Side-chain substitutions in a minibinder against a DUF3786 protein

The binder covers a mostly helical surface of a DUF3786 domain-containing protein from Sporomusaceae, where nonpolar and aromatic side chains lie among charged ones and short stretches of loop. The binder itself is a helical miniprotein of 65 residues. All structures and changes in binding described here come from computation, and none has been measured.

Target sequence: MQTGDTTALNLQKGYQLAYEKACAEFATRIDAEEIARNSGTRFDYGRSTFTIQYLNDVYTVSYLQGKVSYADREDEVPIAAKVVIMHYLLTAGGQSLTNKLISFKEIPGGMIYLQPFSGRVLGGFKAAFGKNSHLLAQAGQKVGGRAAKFGDAAVTLDILPNLPITYVIWEGDEELPANATALFDSTAQYYLPTEDLVVAAAAGASLLNKTAKVLK

Starting binder sequence: MTFYELLLEFLENSDDSDAILHMIYLYRGDFSSDESKEQLKEVIKMFAEKFPDYDKEEMLKAFFK

Modelled complex:
Amino acid sequence: MQTGDTTALNLQKGYQLAYEKACAEFATRIDAEEIARNSGTRFDYGRSTFTIQYLNDVYTVSYLQGKVSYADREDEVPIAAKVVIMHYLLTAGGQSLTNKLISFKEIPGGMIYLQPFSGRVLGGFKAAFGKNSHLLAQAGQKVGGRAAKFGDAAVTLDILPNLPITYVIWEGDEELPANATALFDSTAQYYLPTEDLVVAAAAGASLLNKTAKVLK
Amino acid sequence: MTFYELLLEFLENSDDSDAILHMIYLYRGDFSSDESKEQLKEVIKMFAEKFPDYDKEEMLKAFFK
């Protein structure tokens, strides 16, 4: 008897193939210092590893193999995180942050991808903070974010070394639903492909949402 | 299994347009030859036919500018 949807299996296959492709490309990069400089990461010559923070965890990435590990524990790194980290190291162009914030639809390819972005990044975020915007500032402070002056509340998280993302909430009421957005530095396209920006932004929103849940 | 074959399998076996679109974006750079670019165009057309909220011509312009 056929069991239901195979979407999760296909996603896992897709991410695994993307990771293998990223590792193959990574093995062709002959200048580890260039990668570190452009990505804002540190390269350890003795261990031949990059050290990189992604959200609240620190990872190591082996040069040339592309093995992604947690710096402080033996757990398996989720495949989606491996892909984001590898794509960041491969994509990073070294552009200085402009501190000019843009919306996702202003990112190349963002218009087509706007519906998935809104659902995956902002859906749970609105549910968590849409009636409780004061919790966003508290959650942000707890995870090392910084307050930003937008909407009813906003927090900037450094998702990756050169990828700050600013989460903004406008509270809803009985007449109007809550509204939310996530804003990027104008250089974001030079640090992650469009689809990975969604994954990274969703992970940051999830961290804030989970933190708020514990604060209640 | 090729990226093209994986995307076709995804289209056949899933109604999750967000997940399928994510995979199309994830692989788009691997369709670099003229022949493989035609495969990607086919995938995009099939996607827009299955999910009519997406405009076929708009997607083709975005991927092949």
């Amino acid at each position: 008897m056929q069991t239901g949807d195979t979407t999760a299996l296909n996603l896992q296959k897709g991410y695994q193939l993307a990771y293998e492709k990223a590792c193959a490309e990574f093995a062709t990069r002959i200048d580890a210092e260039e990668i570190a400089r452009n990505s804002g990461t540190r390269f350890d010559y003795g261990r031949s590893t990059f050290t990189i923070q992604y959200l609240n965890d620190v990872y190591t990435v082996s040069y040339l193999q592309g093995k992604v590990s947690y710096a402080d524990r033996e757990d398996e790194v989720p495949i989606a995180a491996k892909v984001v980290i590898m794509h960041y190291l491969l994509t990073a162009g070294g552009q200085s942050l402009t501190n000019k914030l843009i919306s996702f639809k202003e990112i190349p390819g963002g218009m087509i991808y706007l519906q998935p972005f809104s659902g995956r990044v902002l859906g749970g975020f609105k549910a968590a903070f849409g009636k409780n915007s004061h919790l966003l500032a508290q959650a942000g402070q707890k995870v090392g974010g910084r307050a930003a002056k937008f909407g009813d509340a906003a927090v900037t998280l450094d998702i990756l070394p050169n990828l700050p993302i600013t989460y903004v909430i406008w509270e809803g009421d009985e007449e109007l639903p809550a509204n939310a957005t996530a804003l990027f530095d104008s250089t974001a396209q030079y640090y992650l492909p469009t689809e990975d920006l969604v994954v990274a932004a969703a992970a940051g929103a999830s961290l804030l949402n989970k933190t708020a849940k514990v604060l209640k | 299994m090729t990226f093209y074959e994986l995307l076709l399998e995804f289209l056949e076996n899933s109604d999750d347009s967000d997940a399928i679109l994510h995979m199309i974006y994830l692989y788009r750079g691997d369709f670099s030859s003229d022949e493989s670019k035609e495969q990607l165009k086919e995938v995009i057309k099939m996607f827009a036919e299955k999910f009519p909220d997406y405009d076929k011509e708009e997607m083709l312009k975005a991927f092949f500018k």

Each step makes two substitutions in the binder and compares the result with the reference, meaning the best design so far. The starting binder is the first reference.

Step 1. What do L21I in helix 2 and Y54R in a loop do? Prediction: the modelled interface deteriorates. Both original residues lightly touch target I112 and P116, with L21 also near target Y113 and Y54 near target Q115. The variant cannot be placed reliably, so its contacts are unknown. Isoleucine may suit the helix less well, or arginine may be a poor neighbour for this largely nonpolar patch. Neither substitution is kept.

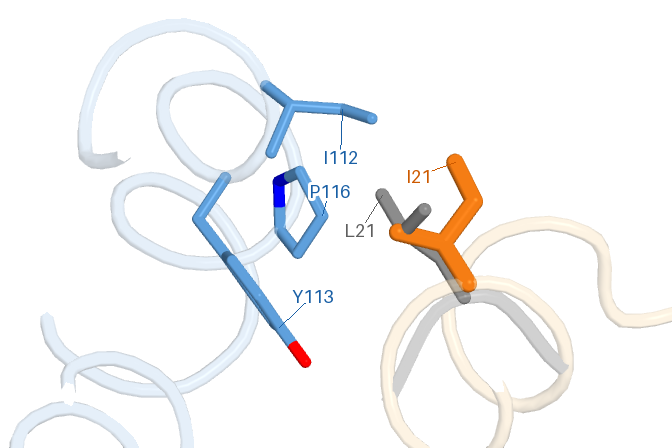
Binder L21I beside target I112, Y113 and P116, with the old side chain gray, the new one orange and target residues blue. Here and below, any dashes link polar atoms that lie close in one sampled model; the text goes by what most predictions agree on, which may be fewer bonds.

Step 2. How does the binder fare with L6D in helix 1 and Y25F in helix 2? Prediction: it is expected to be a far weaker binder. In the reference, L6 rests against target K13, while Y25 lies on target I112, Y113 and E195 and hydrogen-bonds to the backbone of G109. No dependable pose emerges for the variant. Aspartate removes nonpolar surface and phenylalanine removes a hydroxyl, but their effects cannot be separated here. The reference stands.

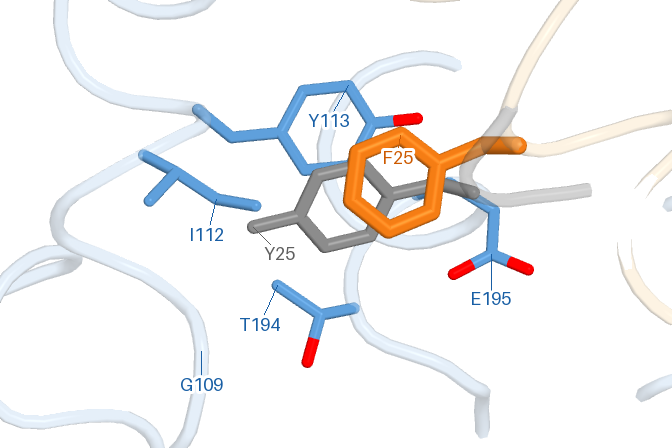
Binder Y25F among target G109, I112, Y113 and E195.

Step 3. What follows from R28Q and D30Y, both in helix 2? Prediction: modelled binding is essentially unchanged. Binder R28 gives up its salt bridge to target E195, which glutamine only grazes. Y30 still leans on target K21 but lacks the charge pairing of D30, and binder L21 gains contact with target I112. The two salt bridges may be worth little, or new packing may offset their loss. The reference is retained.

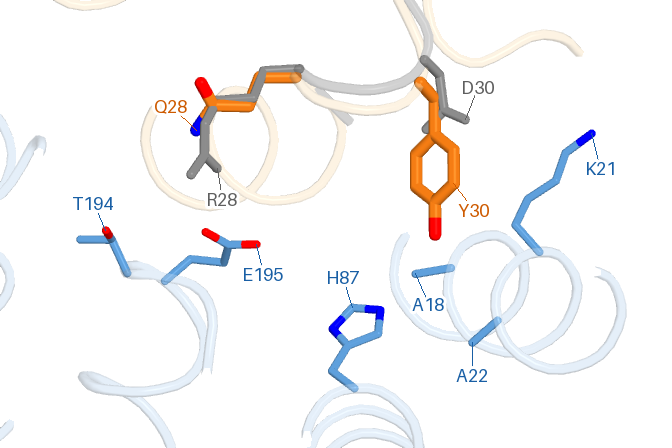
Binder D30Y and R28Q with target K21, H87 and E195.

Step 4. What happens with H22S in helix 2 and A62E in helix 4? Prediction: the modelled interface improves greatly. H22 packs against target Y15, Y113 and E195 and hydrogen-bonds to both tyrosines, whereas serine makes only glancing contacts. E62 keeps alanine's contact with target I112 and adds a hydrogen bond to the target backbone at G109. Binder Y25 trades target E195 for G109, binder L26 and Y54 gain packing, and binder R28 loses its salt bridge. A smaller residue at 22 may let the helix settle, and E62 may anchor helix 4, though neither is tested alone. Both enter the reference.

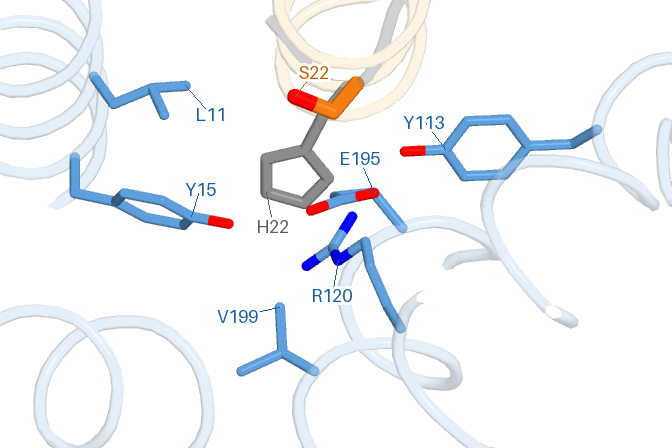
Binder H22S facing target L11, Y15, Y113, R120 and E195.

Step 5. How do F10M in helix 1 and L26Y in helix 2 affect the design? Prediction: they are expected to impair binding severely. F10 covers target T7, N10 and L11, while methionine keeps only N10. Y26 retains leucine's contacts with target Y15, A18 and E195, reaches V83 and H87, and hydrogen-bonds to D196. However, binder Y25 loses its hold on target G109, and binder Y54 leaves target I112. The larger ring may gain its contacts by displacing its neighbours. The pair is dropped.

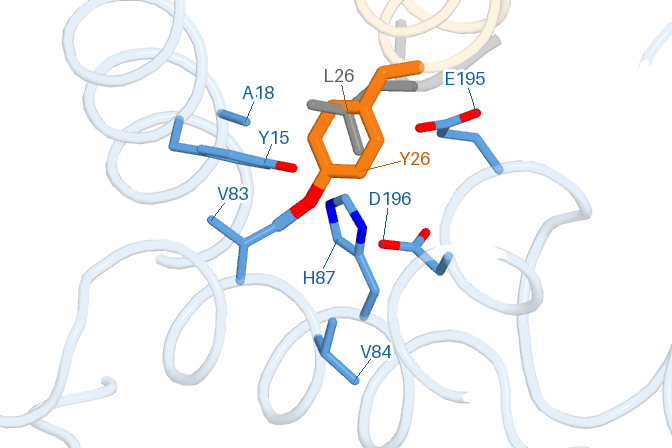
Binder L26Y with target Y15, A18, V83, H87 and D196.

Step 6. What is the effect of S22N and D30L in helix 2? Prediction: a much weaker binder is expected. S22 sits close to target L11, Y113, R120 and E195, and D30 forms a salt bridge with target K21. The variant's position is uncertain. Asparagine might crowd the space around serine, and leucine cannot pair with a charge, although losing that salt bridge is tolerated in step 3. The reference does not change.

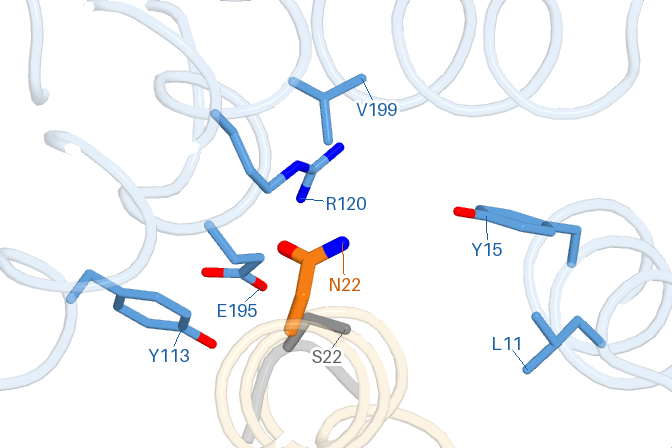
Binder S22N near target L11, Y113, R120 and E195.

Step 7. Where do Y25K in helix 2 and E58W in helix 4 lead? Prediction: modelled binding weakens sharply. Y25 fits against target G109, Y113 and T194, hydrogen-bonding to the G109 backbone, and E58 touches target I112. There is no trustworthy model of the new contacts. A flexible, charged lysine is plausibly a poor replacement for a flat ring, but the bulk of tryptophan could also interfere. Both are set aside.

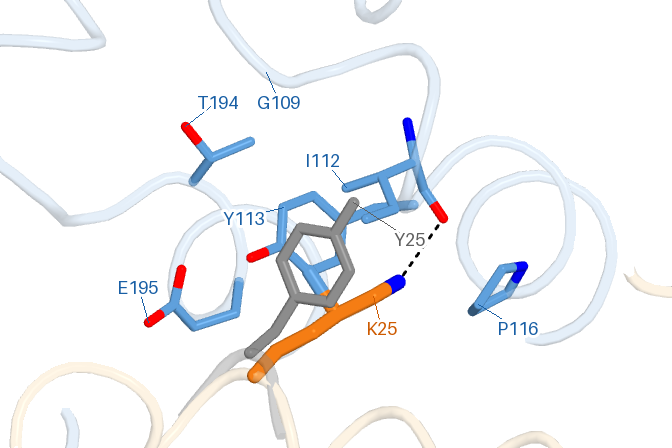
Binder Y25K beside target G109, I112, Y113 and T194.

Step 8. What comes of A19L and Y27Q, both in helix 2? Prediction: the modelled interface deteriorates badly. A19 meets target L11, while Y27 lies over target G14 and hydrogen-bonds to its backbone. Glycine leaves a flat spot on a helix that a ring can cover, and glutamine may cover it poorly. Leucine may also be too large for position 19. With no reliable pose for the variant, both ideas remain conjecture. The reference stays.

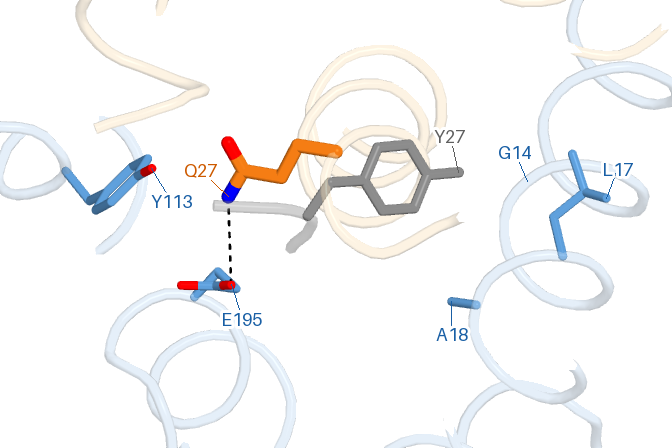
Binder Y27Q with target G14, L17 and A18.

Step 9. How does the design respond to D18M in helix 2 and E58R in helix 4? Prediction: the pair is expected to weaken binding greatly. M18 rests on target P116, as aspartate does. R58 only brushes target M111 and I112, where glutamate packs against I112, and binder Y54 also loses that residue. Looser coverage of target I112 may contribute, but these modest changes do not explain so large an effect. Neither is carried forward.

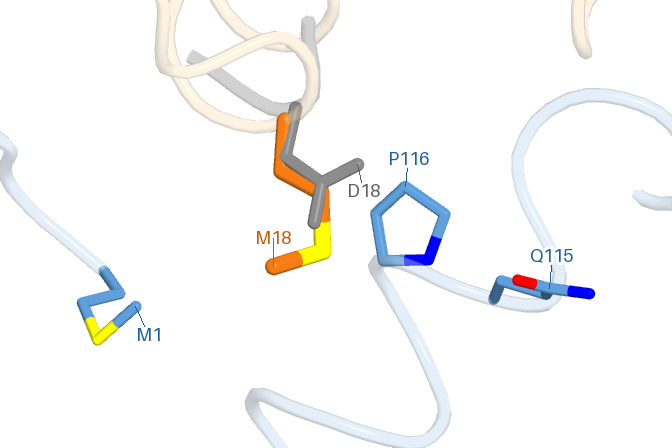
Binder D18M near target M1, Q115 and P116.

Step 10. What do the neighbouring helix 2 substitutions Y25N and L26E do? Prediction: they are expected to impair binding heavily. Y25 spans target G109, Y113 and T194, and L26 sits against target Y15, A18 and E195. The variant finds no convincing placement. Asparagine offers much less surface than a ring, and glutamate would bring a negative charge near target E195 and D196, so either could be costly. The reference holds.

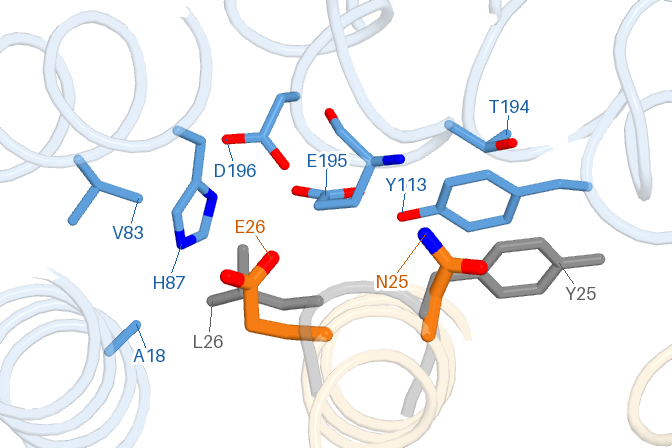
Binder L26E and Y25N, with the variant laid onto the earlier design's pose, beside target A18, Y113, E195 and D196.

Step 11. What happens when F10M in helix 1 accompanies D30F in helix 2? Prediction: a stronger binder is expected. M10 again touches only target N10. F30 exchanges the salt bridge with target K21 for packing against target H87, L90 and P193. Binder F3 shifts from target K21 to G14, which binder Y27 no longer contacts. The ring's new packing is a plausible source of the gain, though it is not isolated. Since F10M is tolerated here, L26Y becomes the likelier culprit in step 5. F10M and D30F join the reference.

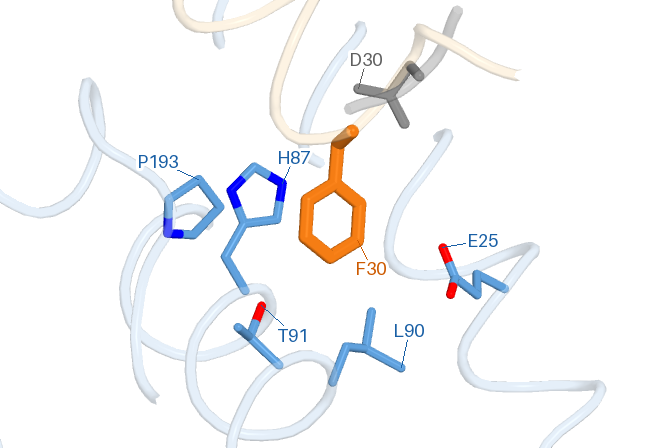
Binder D30F, with the old binder laid onto the new pose, beside target H87, L90 and P193.

Step 12. How do E9T in helix 1 and F30L in helix 2 compare with the reference? Prediction: modelled binding weakens. E9 has only a faint contact with target N10, and threonine has no steady partner. L30 just reaches target L90, giving up the ring's packing on H87, L90 and P193. This suggests that nonpolar character alone is insufficient at position 30, although threonine may also destabilize helix 1. Both are discarded.

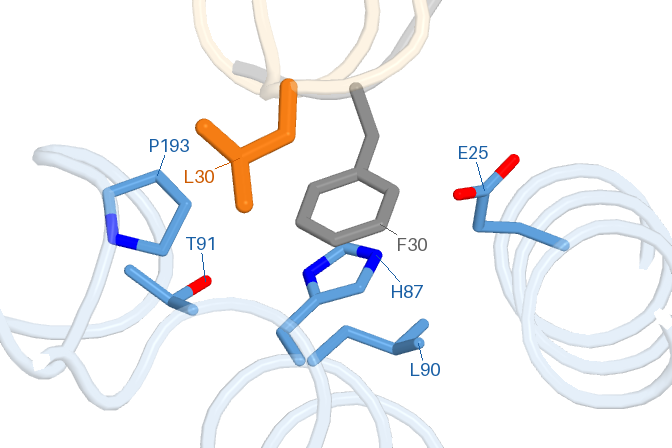
Binder F30L next to target H87, L90 and P193.

Step 13. What results from Y25F in helix 2 with F31D in the following loop? Prediction: the modelled interface improves. F25 loses the hydrogen bond to target G109 but keeps packing on G109, Y113 and T194 and adds I112. D31 only skims target K21, on which F31 rests, and binder A19 and M23 lose contact with target L11 and G14, respectively. The hydroxyl at 25 appears dispensable, which casts suspicion on L6D in step 2, although the reference there differs. Both substitutions are carried forward.

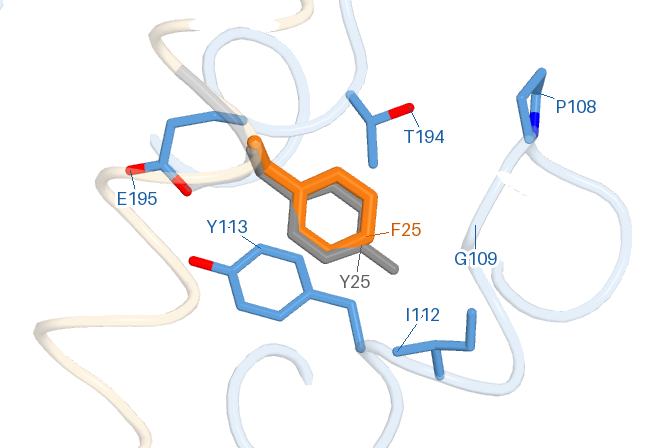
Binder Y25F with target P108, G109, I112, Y113 and T194.

Step 14. What is the effect of F3Q in helix 1 and A19L in helix 2? Prediction: this is expected to be a far weaker binder. F3 covers target G14 and L17; glutamine keeps L17 and hydrogen-bonds to target K21. L19 presses on target T7 and L11, which alanine scarcely reaches. Some contacts form elsewhere, but binder L6, M23 and F30 lose target N10, L11 and A18, respectively. Removing the ring or adding bulk at 19 may shift the helices unfavorably. The reference is unchanged.

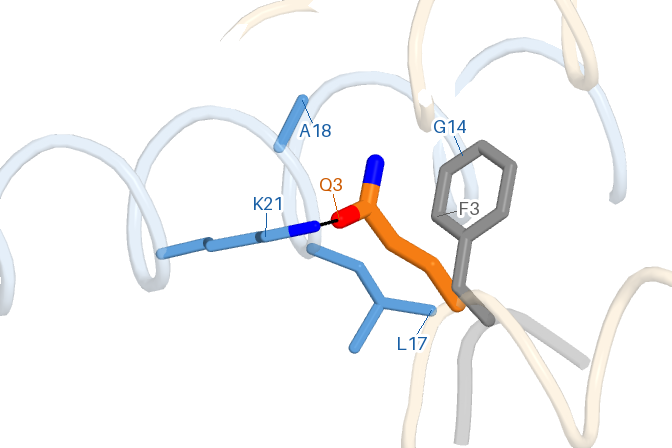
Binder F3Q beside target G14, L17, A18 and K21.

Step 15. How does the binder fare with L21Y and L26F in helix 2? Prediction: the modelled interface deteriorates markedly. Position 21 moves from target I112 and Y113 to P116, while F26 keeps leucine's partners and adds target V83. The binder gains contacts at target T7 and L11, but its F25 leaves target G109, and its Y54 and M59 leave target I112. The resemblance to step 5 suggests that a ring at 26 pries the binder from this region, though Y21 could contribute. Neither is kept.

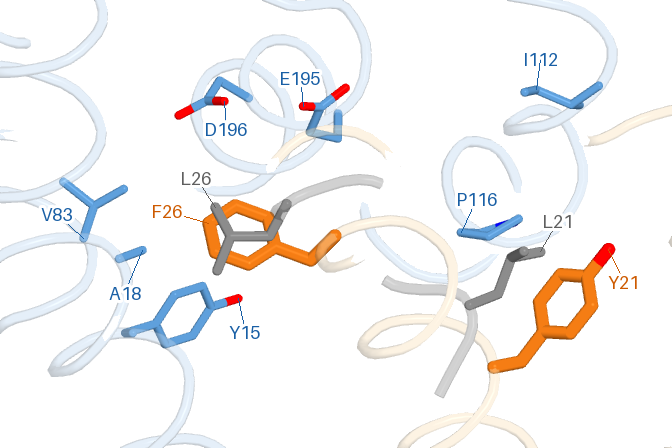
Binder L26F and L21Y among target Y15, A18, V83, I112 and P116.

Step 16. What follows from M1E at the binder's amino terminus and Y54G in a loop? Prediction: the pair is expected to impair binding. E1 forms a salt bridge with target K13, which methionine only grazes. G54 loses tyrosine's contact with target I112. Binder E62 lets go of target G109 and I112, as binder L60 and F63 move onto that region. An exposed salt bridge may not repay the lost ring and the rearranged helix 4. The reference stands.

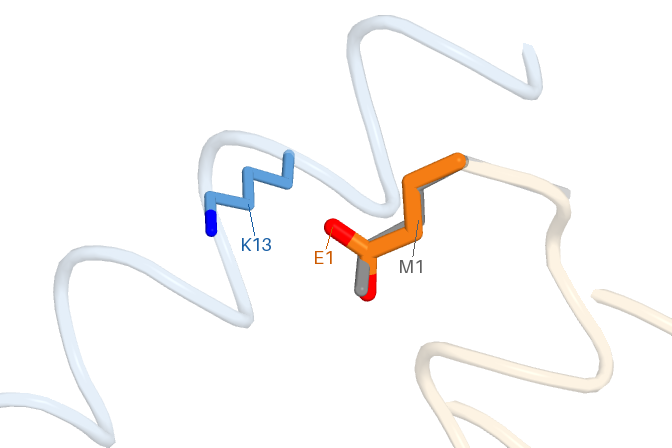
Binder M1E with target K13.

Step 17. What do M1S at the amino terminus and M23K in helix 2 do? Prediction: modelled binding weakens drastically. Binder M1 has only slight contact with target K13 and L17, whereas M23 nestles against target L11 and Y15. The variant cannot be positioned with confidence. Burying a lysine charge against those side chains seems the likelier cost, but it is not tested alone. The pair is dropped.

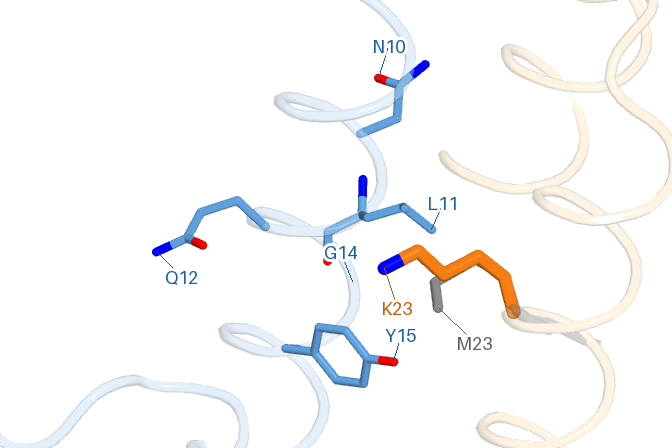
Binder M23K, with the variant laid onto the earlier design's pose, near target L11, G14 and Y15.

Step 18. How do F3A in helix 1 and K41R in helix 3 affect the design? Prediction: a much weaker binder is expected. Alanine hardly reaches target L17 and gives up the ring's contact with target G14, which binder M23 now touches. Neither lysine nor arginine at 41 has a steady target contact, so the missing ring is the probable cause, in keeping with step 14. The reference is retained.

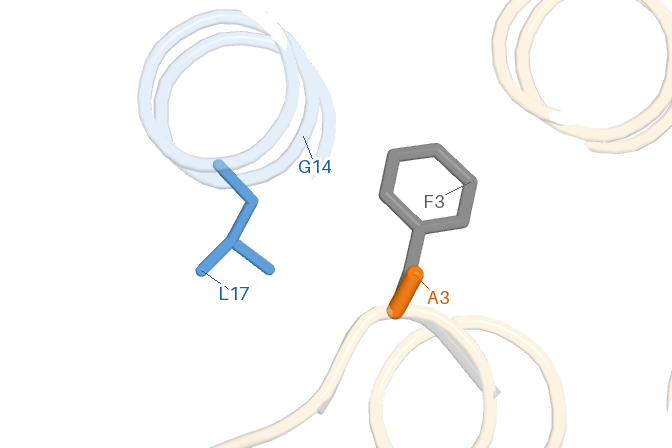
Binder F3A beside target G14 and L17.

The best design overall is the reference from step 13, carrying F10M, H22S, Y25F, D30F, F31D and A62E. It is predicted to bind far more strongly than the starting design, and its interface is modelled with confidence.

Final binder sequence: MTFYELLLEMLENSDDSDAILSMIFLYRGFDSSDESKEQLKEVIKMFAEKFPDYDKEEMLKEFFK

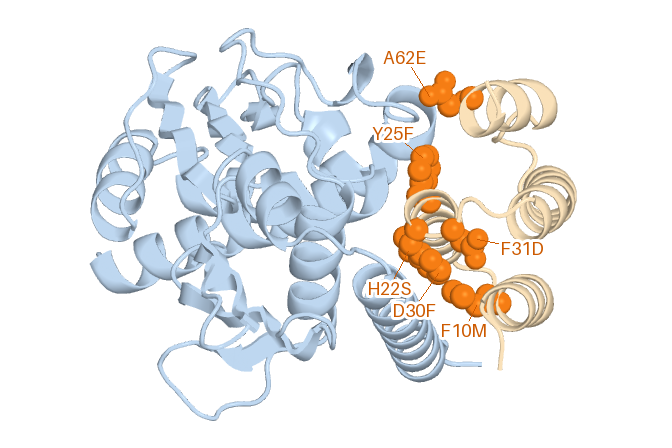
The whole final complex, with the target pale blue, the binder pale orange and side chains that differ from the start as orange spheres.

What does this target want from a binder? The predictions favor a largely nonpolar face of well-fitted side chains, although paired substitutions make each preference an inference. They favor aromatic rings at three binder positions: F3 over target G14 and L17, F25 against target G109, I112, Y113 and T194, and F30 beside target H87. In the final model, F30 also meets target A18 and K21.

Between the rings, the predictions favor medium-sized nonpolar residues: binder L6 on target N10 and K13, L21 on target I112 and Y113, M23 on target L11 and Y15, and L26 on target Y15, A18 and E195. Small residues are favored at binder positions 19 and 22. Binder Y54, M59 and E62 cover target I112, with the glutamate also hydrogen-bonding to the target backbone at G109.

The predictions disfavor charges at binder positions 6, 23, 25 and 26, a ring at 26, and loss of the rings at 3, 25, 30 and 54. They give no reason to pursue an extra hydrogen bond or salt bridge at the expense of packing, particularly around target G109 and I112.